# Shaping a minibinder against HPr

The surface we are looking at is made of helical stretches and neighboring loops, with a mix of nonpolar, polar and charged side chains. It belongs to our target, the phosphocarrier protein HPr from Aeromonadales, and the binder that covers it is a 70-residue miniprotein.

Here is the target: MEQITYTIKDPDGVHARPAGALIQCAGKCKSDITLHANGKSIKLKGGIFALMGLGIRSGTPITLDIEGEDEKEASGLLLKCLEDNL

And here is the starting binder: SNPNEPISPKEREFLLKKLDRLERKEKLSPEELAFSQKIKREVRSGKIINAELDKEFLKLILMIQKRKNQ

Modelled complex:
């Protein structure tokens, strides 16, 4: 299992456009990805509405738990996706 | 939510609100606006399941992103 921690930098938080980008990045991975924020967790591959429903704002710390055959590669891809979009 | 379930009343309200906000804040192309209106009709019908609606909303978001990157 790999784990990423990241603090959201986008001033509008995880709004529709960066949420879409993150879901797209997750779709490239075979691993199971669980996102933790605001005392809640969702499966990132469970779709864009679960992600948007978490109410993640600028400055919110998030954690991704990544488990699967490609977990090391997925961790790098997802961290870069977060840095590029959020 | 179960991807094979119809959306709940709370999810319906959430989605309609997000689509309305998107239409106000983004200058949607005629194609994007038509697609947003299609999604709103499906949401209001109460028949669409979560998995299909999630895919349609993501598609609309990606259409907008692609246009703005041109």
């Amino acid at each position: 299992m790999e784990q990423i921690t990241y603090t959201i930098k986008d001033p509008d938080g995880v709004h529709a456009r960066p949420a879409g980008a993150l879901i797209q990045c997750a779709g490239k991975c075979k691993s199971d990805i669980t996102l933790h924020a605001n005392g809640k967790s969702i499966k990132l591959k469970g779709g864009i509405f679960a992600l948007m429903g978490l109410g993640i704002r600028s400055g919110t710390p998030i954690t991704l738990d990544i488990e699967g055959e490609d977990e090391k590669e997925a961790s790098g891809l997802l961290l870069k996706c977060l840095e590029d979009n959020l | 939510s179960n991807p094979n379930e119809p959306i709940s009343p709370k999810e319906r309200e959430f989605l309609l609100k997000k689509l309305d906000r998107l239409e106000r804040k983004e200058k949607l192309s005629p194609e994007e606006l038509a697609f947003s209106q299609k999604i709103k009709r499906e949401v209001r019908s109460g028949k669409i399941i979560n998995a299909e609606l999630d895919k349609e909303f993501l598609k609309l978001i990606l259409m907008i992103q692609k246009r703005k990157n041109q």

All structures and binding changes come from a model's prediction of each variant's interface, and none is measured. Each step makes one substitution in the binder and compares it with the parent, meaning the best design so far.

## 1. F57M

We begin in binder helix 3, replacing F57 with methionine. The starting design has no reliable pose on HPr, so we cannot say what F57 touches. Evaluated against the parent, F57M is predicted to be a looser binder.

The variant cannot be placed reliably either. Methionine is hydrophobic but flexible, and may be a poor substitute for a rigid ring.

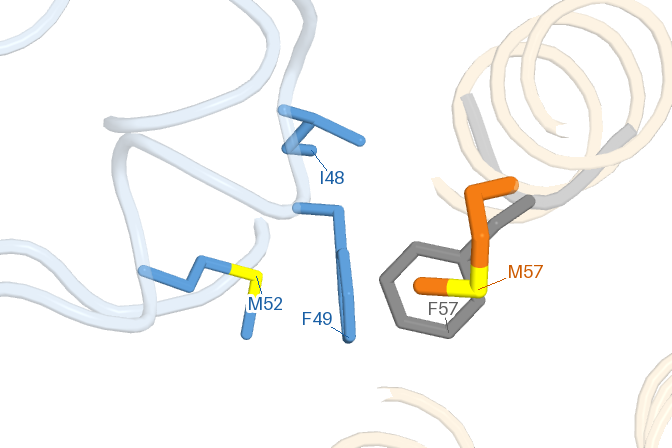
F57M, with the old side chain in gray, the new one in orange, and target I48, F49 and M52 in blue. Here and below, any dashes link polar atoms that lie close in one sampled model; the text counts only contacts that most of the models share.

## 2. K18Y

In helix 1, K18, whose partners are unknown, becomes tyrosine. For this mutant, predicted binding is diminished.

A flexible, charged side chain has given way to an aromatic one, but without a trustworthy pose we have no contacts to explain the loss. We keep lysine.

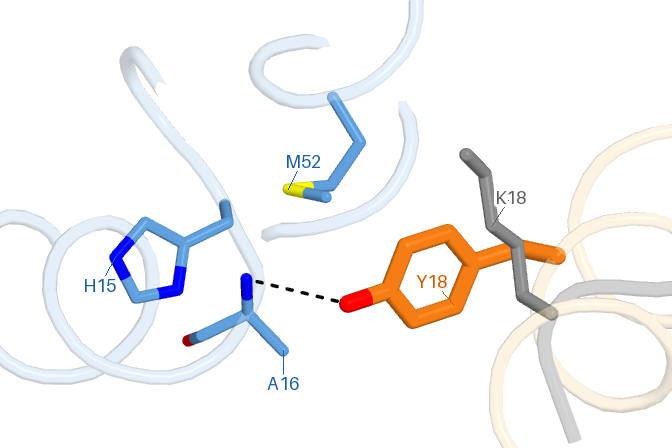
K18Y with target H15, A16 and M52.

## 3. F57Q

Back at F57, still without assigned contacts, the substitution is glutamine. The F57Q variant is computed to be a weaker binder than the parent.

Its placement remains uncertain. A polar amide might be unwelcome here, though polarity cannot be the whole story, since methionine also loses ground.

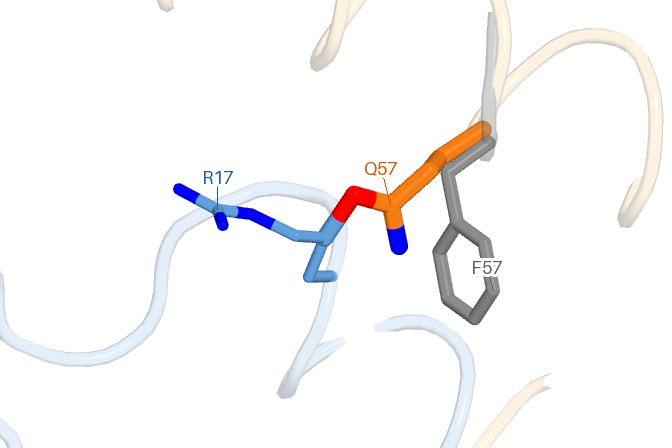
F57Q with target R17, the old binder laid onto the new pose.

## 4. F57I

Now the same unplaced phenylalanine becomes isoleucine. The resulting binder is expected to hold HPr more loosely than the parent does.

Again no dependable pose emerges. Isoleucine is strongly nonpolar, but shorter and branched, which suggests that size or shape matters at this position.

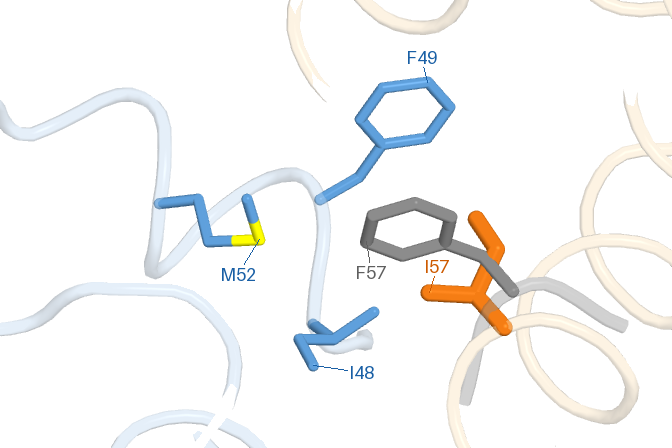
F57I with target I48, F49 and M52.

## 5. F14V

Helix 1 has its own phenylalanine, F14, also with undetermined contacts, and here it shrinks to valine. In the mutant, predicted binding is preserved.

The pose is still unresolved, so we can say only that this parent seems to tolerate losing the ring. A tie does not replace the parent, and F14 stays.

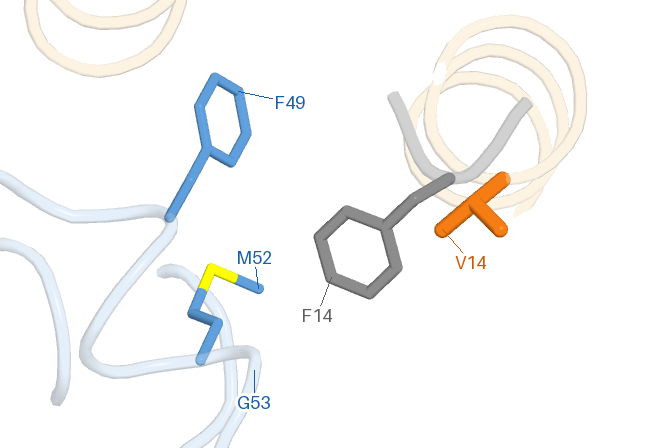
F14V with target F49, M52 and G53.

## 6. L15F

Next door, L15, with no established partner, grows into phenylalanine. The L15F variant is about the same as the parent in modelled binding.

This time we do see a contact: the new ring rests against target F49. Two aromatic side chains can pack well together, but this pairing brings no evident advantage, and we keep leucine.

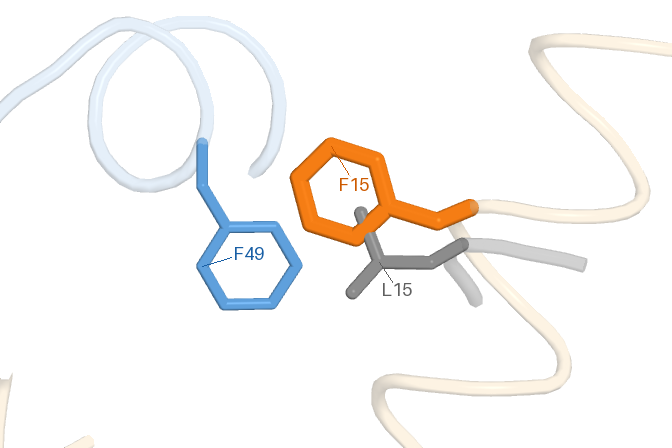
L15F with target F49.

## 7. F57H

We return to F57, its contacts in the parent still undefined, and put in histidine. On evaluation, F57H comes out as a looser predicted binder.

There is no convincing pose to inspect. Histidine offers a ring, but a smaller, more polar one. Taken with methionine, glutamine and isoleucine, it suggests that this position favors a side chain that is at once large, flat and nonpolar.

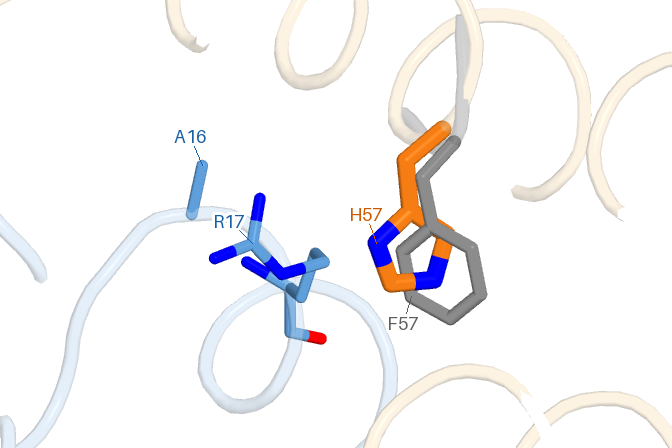
F57H with target A16 and R17, the old binder superimposed on the new pose.

## 8. L53I

In helix 3, L53, whose target neighbors we cannot assign, changes to its isomer isoleucine. The mutant's computed binding is essentially unchanged.

The binder's position stays uncertain. Matching size and hydrophobicity may account for the tie, and we continue with the starting design.

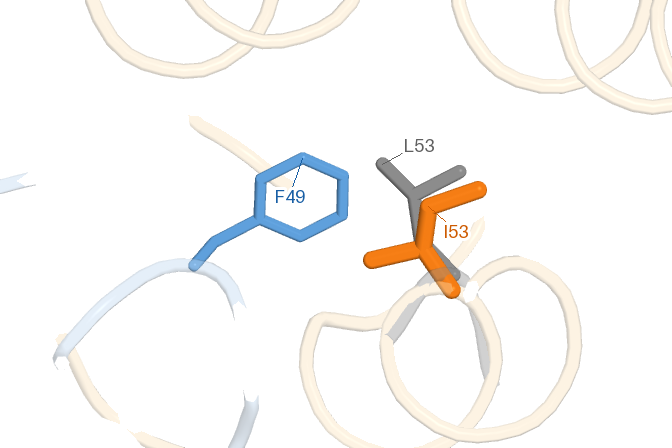
L53I with target F49.

## 9. N50Y

Earlier in helix 3 sits N50, likewise without known contacts, and it becomes tyrosine. The N50Y variant is predicted to be a stronger binder than the parent.

The complex now has a credible pose, with Y50 lying against target F49. A broad aromatic ring probably covers that nonpolar side chain better than a small amide can. We carry N50Y forward in the new parent.

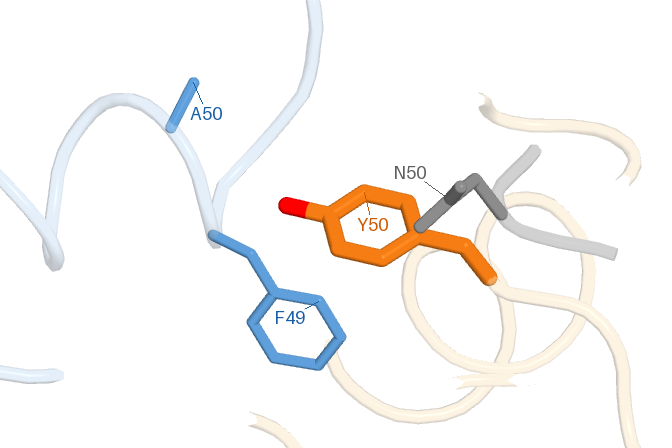
N50Y with target F49 and A50.

## 10. D54L

One helical turn along, D54 becomes leucine. In the parent, this aspartate sits against target G47 and F49 and hydrogen bonds to the backbone of I48 and F49. With D54L under evaluation, the prediction is a looser binder.

The pose becomes uncertain again. Target I48 and F49 lie where a loop enters a helix, a place where backbone NH groups are often free to meet a carboxylate. Leucine is similar in shape but cannot accept hydrogen bonds, which likely explains the loss.

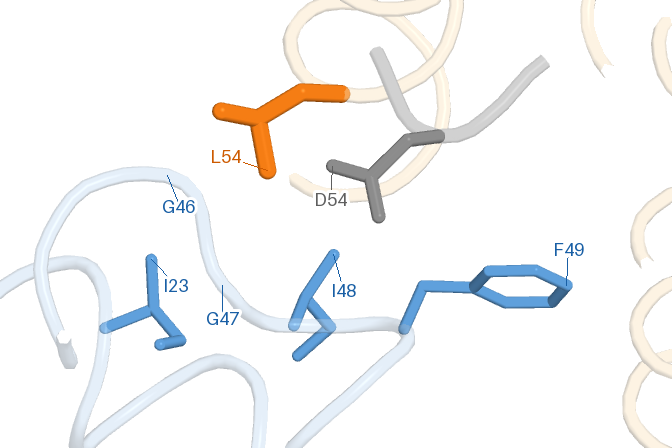
D54L with target I23, G46, G47, I48 and F49.

## 11. Q65N

Toward the end of helix 3, Q65 is shortened to asparagine. The glutamine only grazes target R17 and A21. In this mutant, predicted binding is greatly enhanced.

N65 hydrogen bonds to both the backbone and the side chain of target R17, and binder E26, over in helix 1, now packs against that arginine too. The amide is the same but one methylene closer to the helix, which plausibly gives it better bonding geometry. Q65N joins N50Y in the parent.

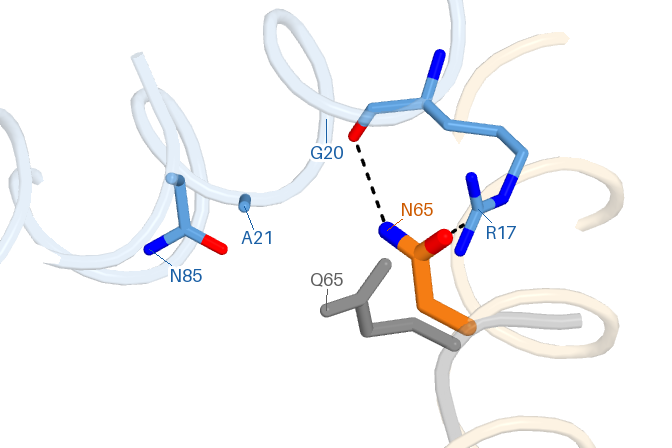
Q65N with target R17, G20, A21 and N85.

## 12. I7L

In the loop before helix 1, I7 becomes leucine. The isoleucine makes no consistent contact with HPr. The I7L variant is computed to be a far stronger binder than the parent.

L7 just brushes target F49, too little to explain so large a gain. Moving the branch away from the backbone might improve its reach or help the loop settle, but that is conjecture. We carry I7L forward as well.

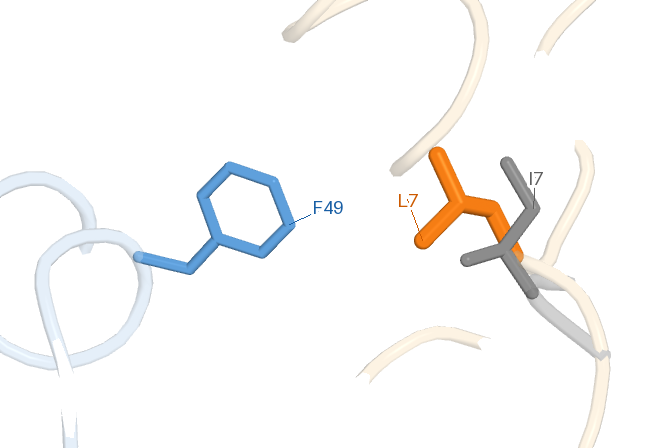
I7L with target F49.

## 13. L15V

We revisit L15 in helix 1, which in this parent leans on target F49, and substitute valine. The resulting binder is expected to be looser than the parent.

V15 still meets F49, but a shorter side chain probably covers it less fully. That would fit the earlier tolerance of the larger phenylalanine, although that comparison had a different parent. Leucine stays.

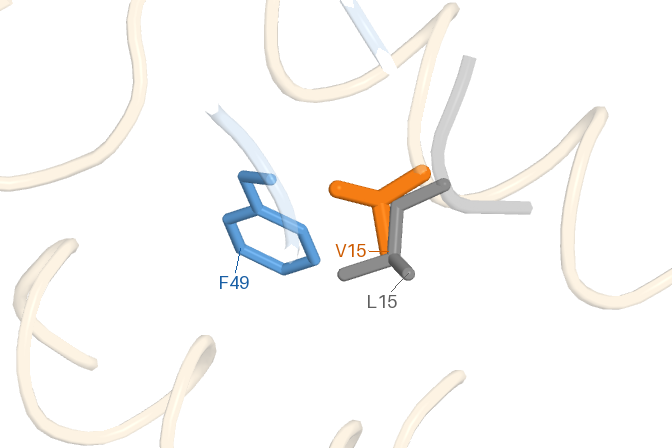
L15V with target F49.

## 14. L58F

In the middle of helix 3, L58 nestles against target I23 and I48, and we enlarge it to phenylalanine. For the mutant, modelled binding is preserved.

The ring keeps those partners and also reaches target G20 and Q24. There seems to be room for it, yet touching more residues need not mean a better fit. The parent keeps L58.

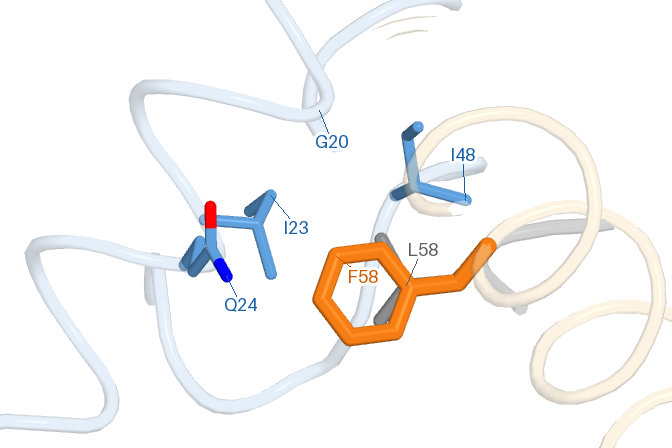
L58F with target G20, I23, Q24 and I48.

## 15. K18R

Binder K18, now lying against target M52, becomes arginine. The K18R variant is about level with the parent in predicted binding.

Arginine meets M52 too. Both side chains have a hydrocarbon stem and a positive tip, and either stem can presumably lie along the methionine, as tyrosine may not have in the starting design. We retain K18.

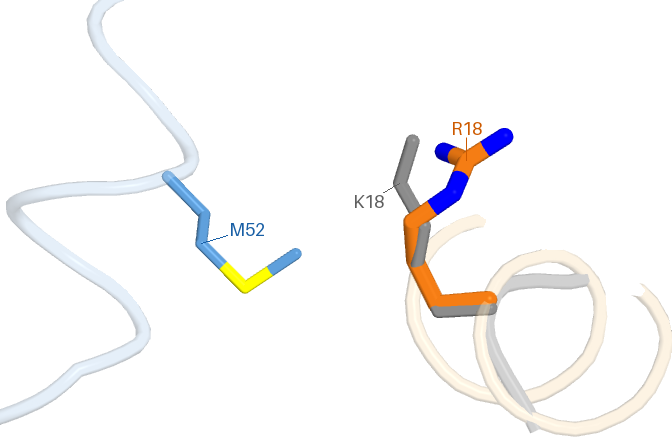
K18R with target M52.

## 16. D54F

Here phenylalanine replaces D54, the helix 3 residue that touches target G47 and F49 and bonds to the backbone of I48 and F49. Evaluating D54F gives a far looser predicted binder than the parent.

No reliable pose remains. As with leucine, the side chain cannot make the hydrogen bonds, and a bulky ring may also crowd the target backbone. The two substitutions have different parents, so we should compare their losses cautiously.

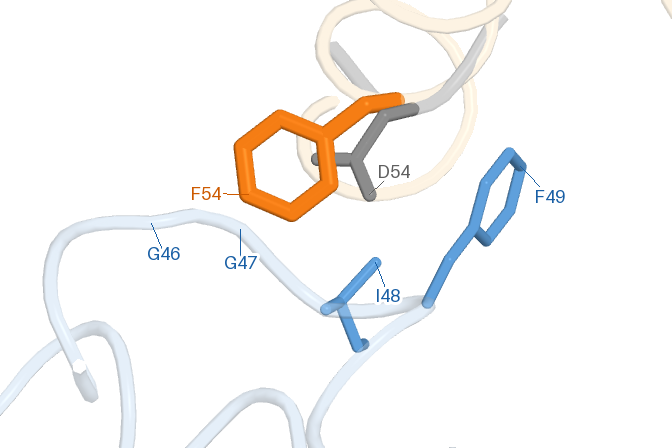
D54F with target G46, G47, I48 and F49, the variant laid onto the earlier design's pose.

## 17. L7V

In the binder's opening loop, L7, in light contact with target F49, becomes valine. This mutant's predicted binding is sharply diminished, and we keep leucine.

V7 has no lasting contact with HPr. Valine and isoleucine both branch next to the backbone, and both fare much worse than leucine, so shape may be what counts. The faint contact alone does not account for the size of the effect.

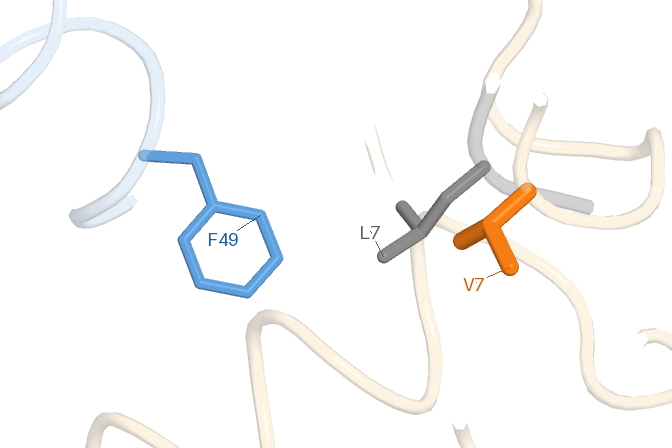
L7V with target F49.

## What HPr wants from a binder

The best design overall carries I7L, N50Y and Q65N. It has a confidently modelled interface and is predicted to bind far better than the start.

Here is its sequence: SNPNEPLSPKEREFLLKKLDRLERKEKLSPEELAFSQKIKREVRSGKIIYAELDKEFLKLILMINKRKNQ

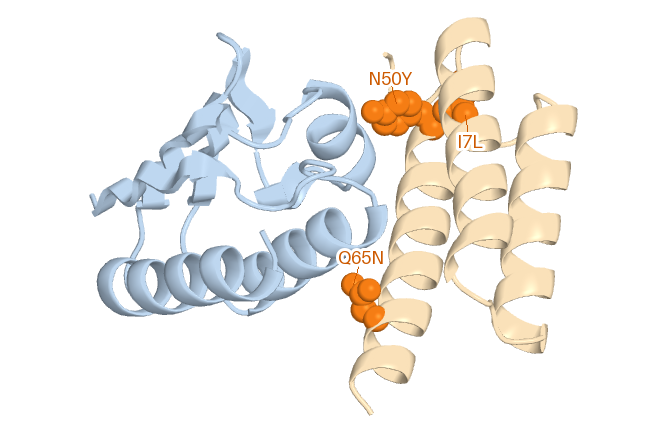
The whole final complex, with the target in pale blue, the binder in pale orange, and the side chains changed by I7L, N50Y and Q65N as orange spheres.

So what do the predictions favor? First, they favor nonpolar cover around target I48, F49 and M52. Binder L15, Y50, L53 and F57 surround F49, while F14 and K18 meet M52. F57 also reaches target A16, I48 and M52, and L58 lies against I23 and I48. Tyrosine is preferred to asparagine at 50, and phenylalanine to every alternative tried at 57, though the latter comparisons lack reliable poses. Position 15 appears to need at least leucine's bulk, 58 accepts leucine or phenylalanine, and 18 accepts either long, basic side chain.

Second, they favor short polar side chains that meet the target's backbone: aspartate at 54 for target I48 and F49, and asparagine at 65 for target R17. That arginine also forms a salt bridge with binder E26 and is flanked by binder I61 and K68, while L62 covers target G20 and Q24. These supporting positions are untested by substitution.

Finally, they favor leucine at loop position 7, although it hardly reaches HPr. The things to avoid, by these predictions, are isoleucine or valine at 7, valine at 15, tyrosine at 18, smaller or more polar residues at 57, the longer amide at 65, and a hydrophobic side chain in place of the hydrogen-bonding aspartate at 54.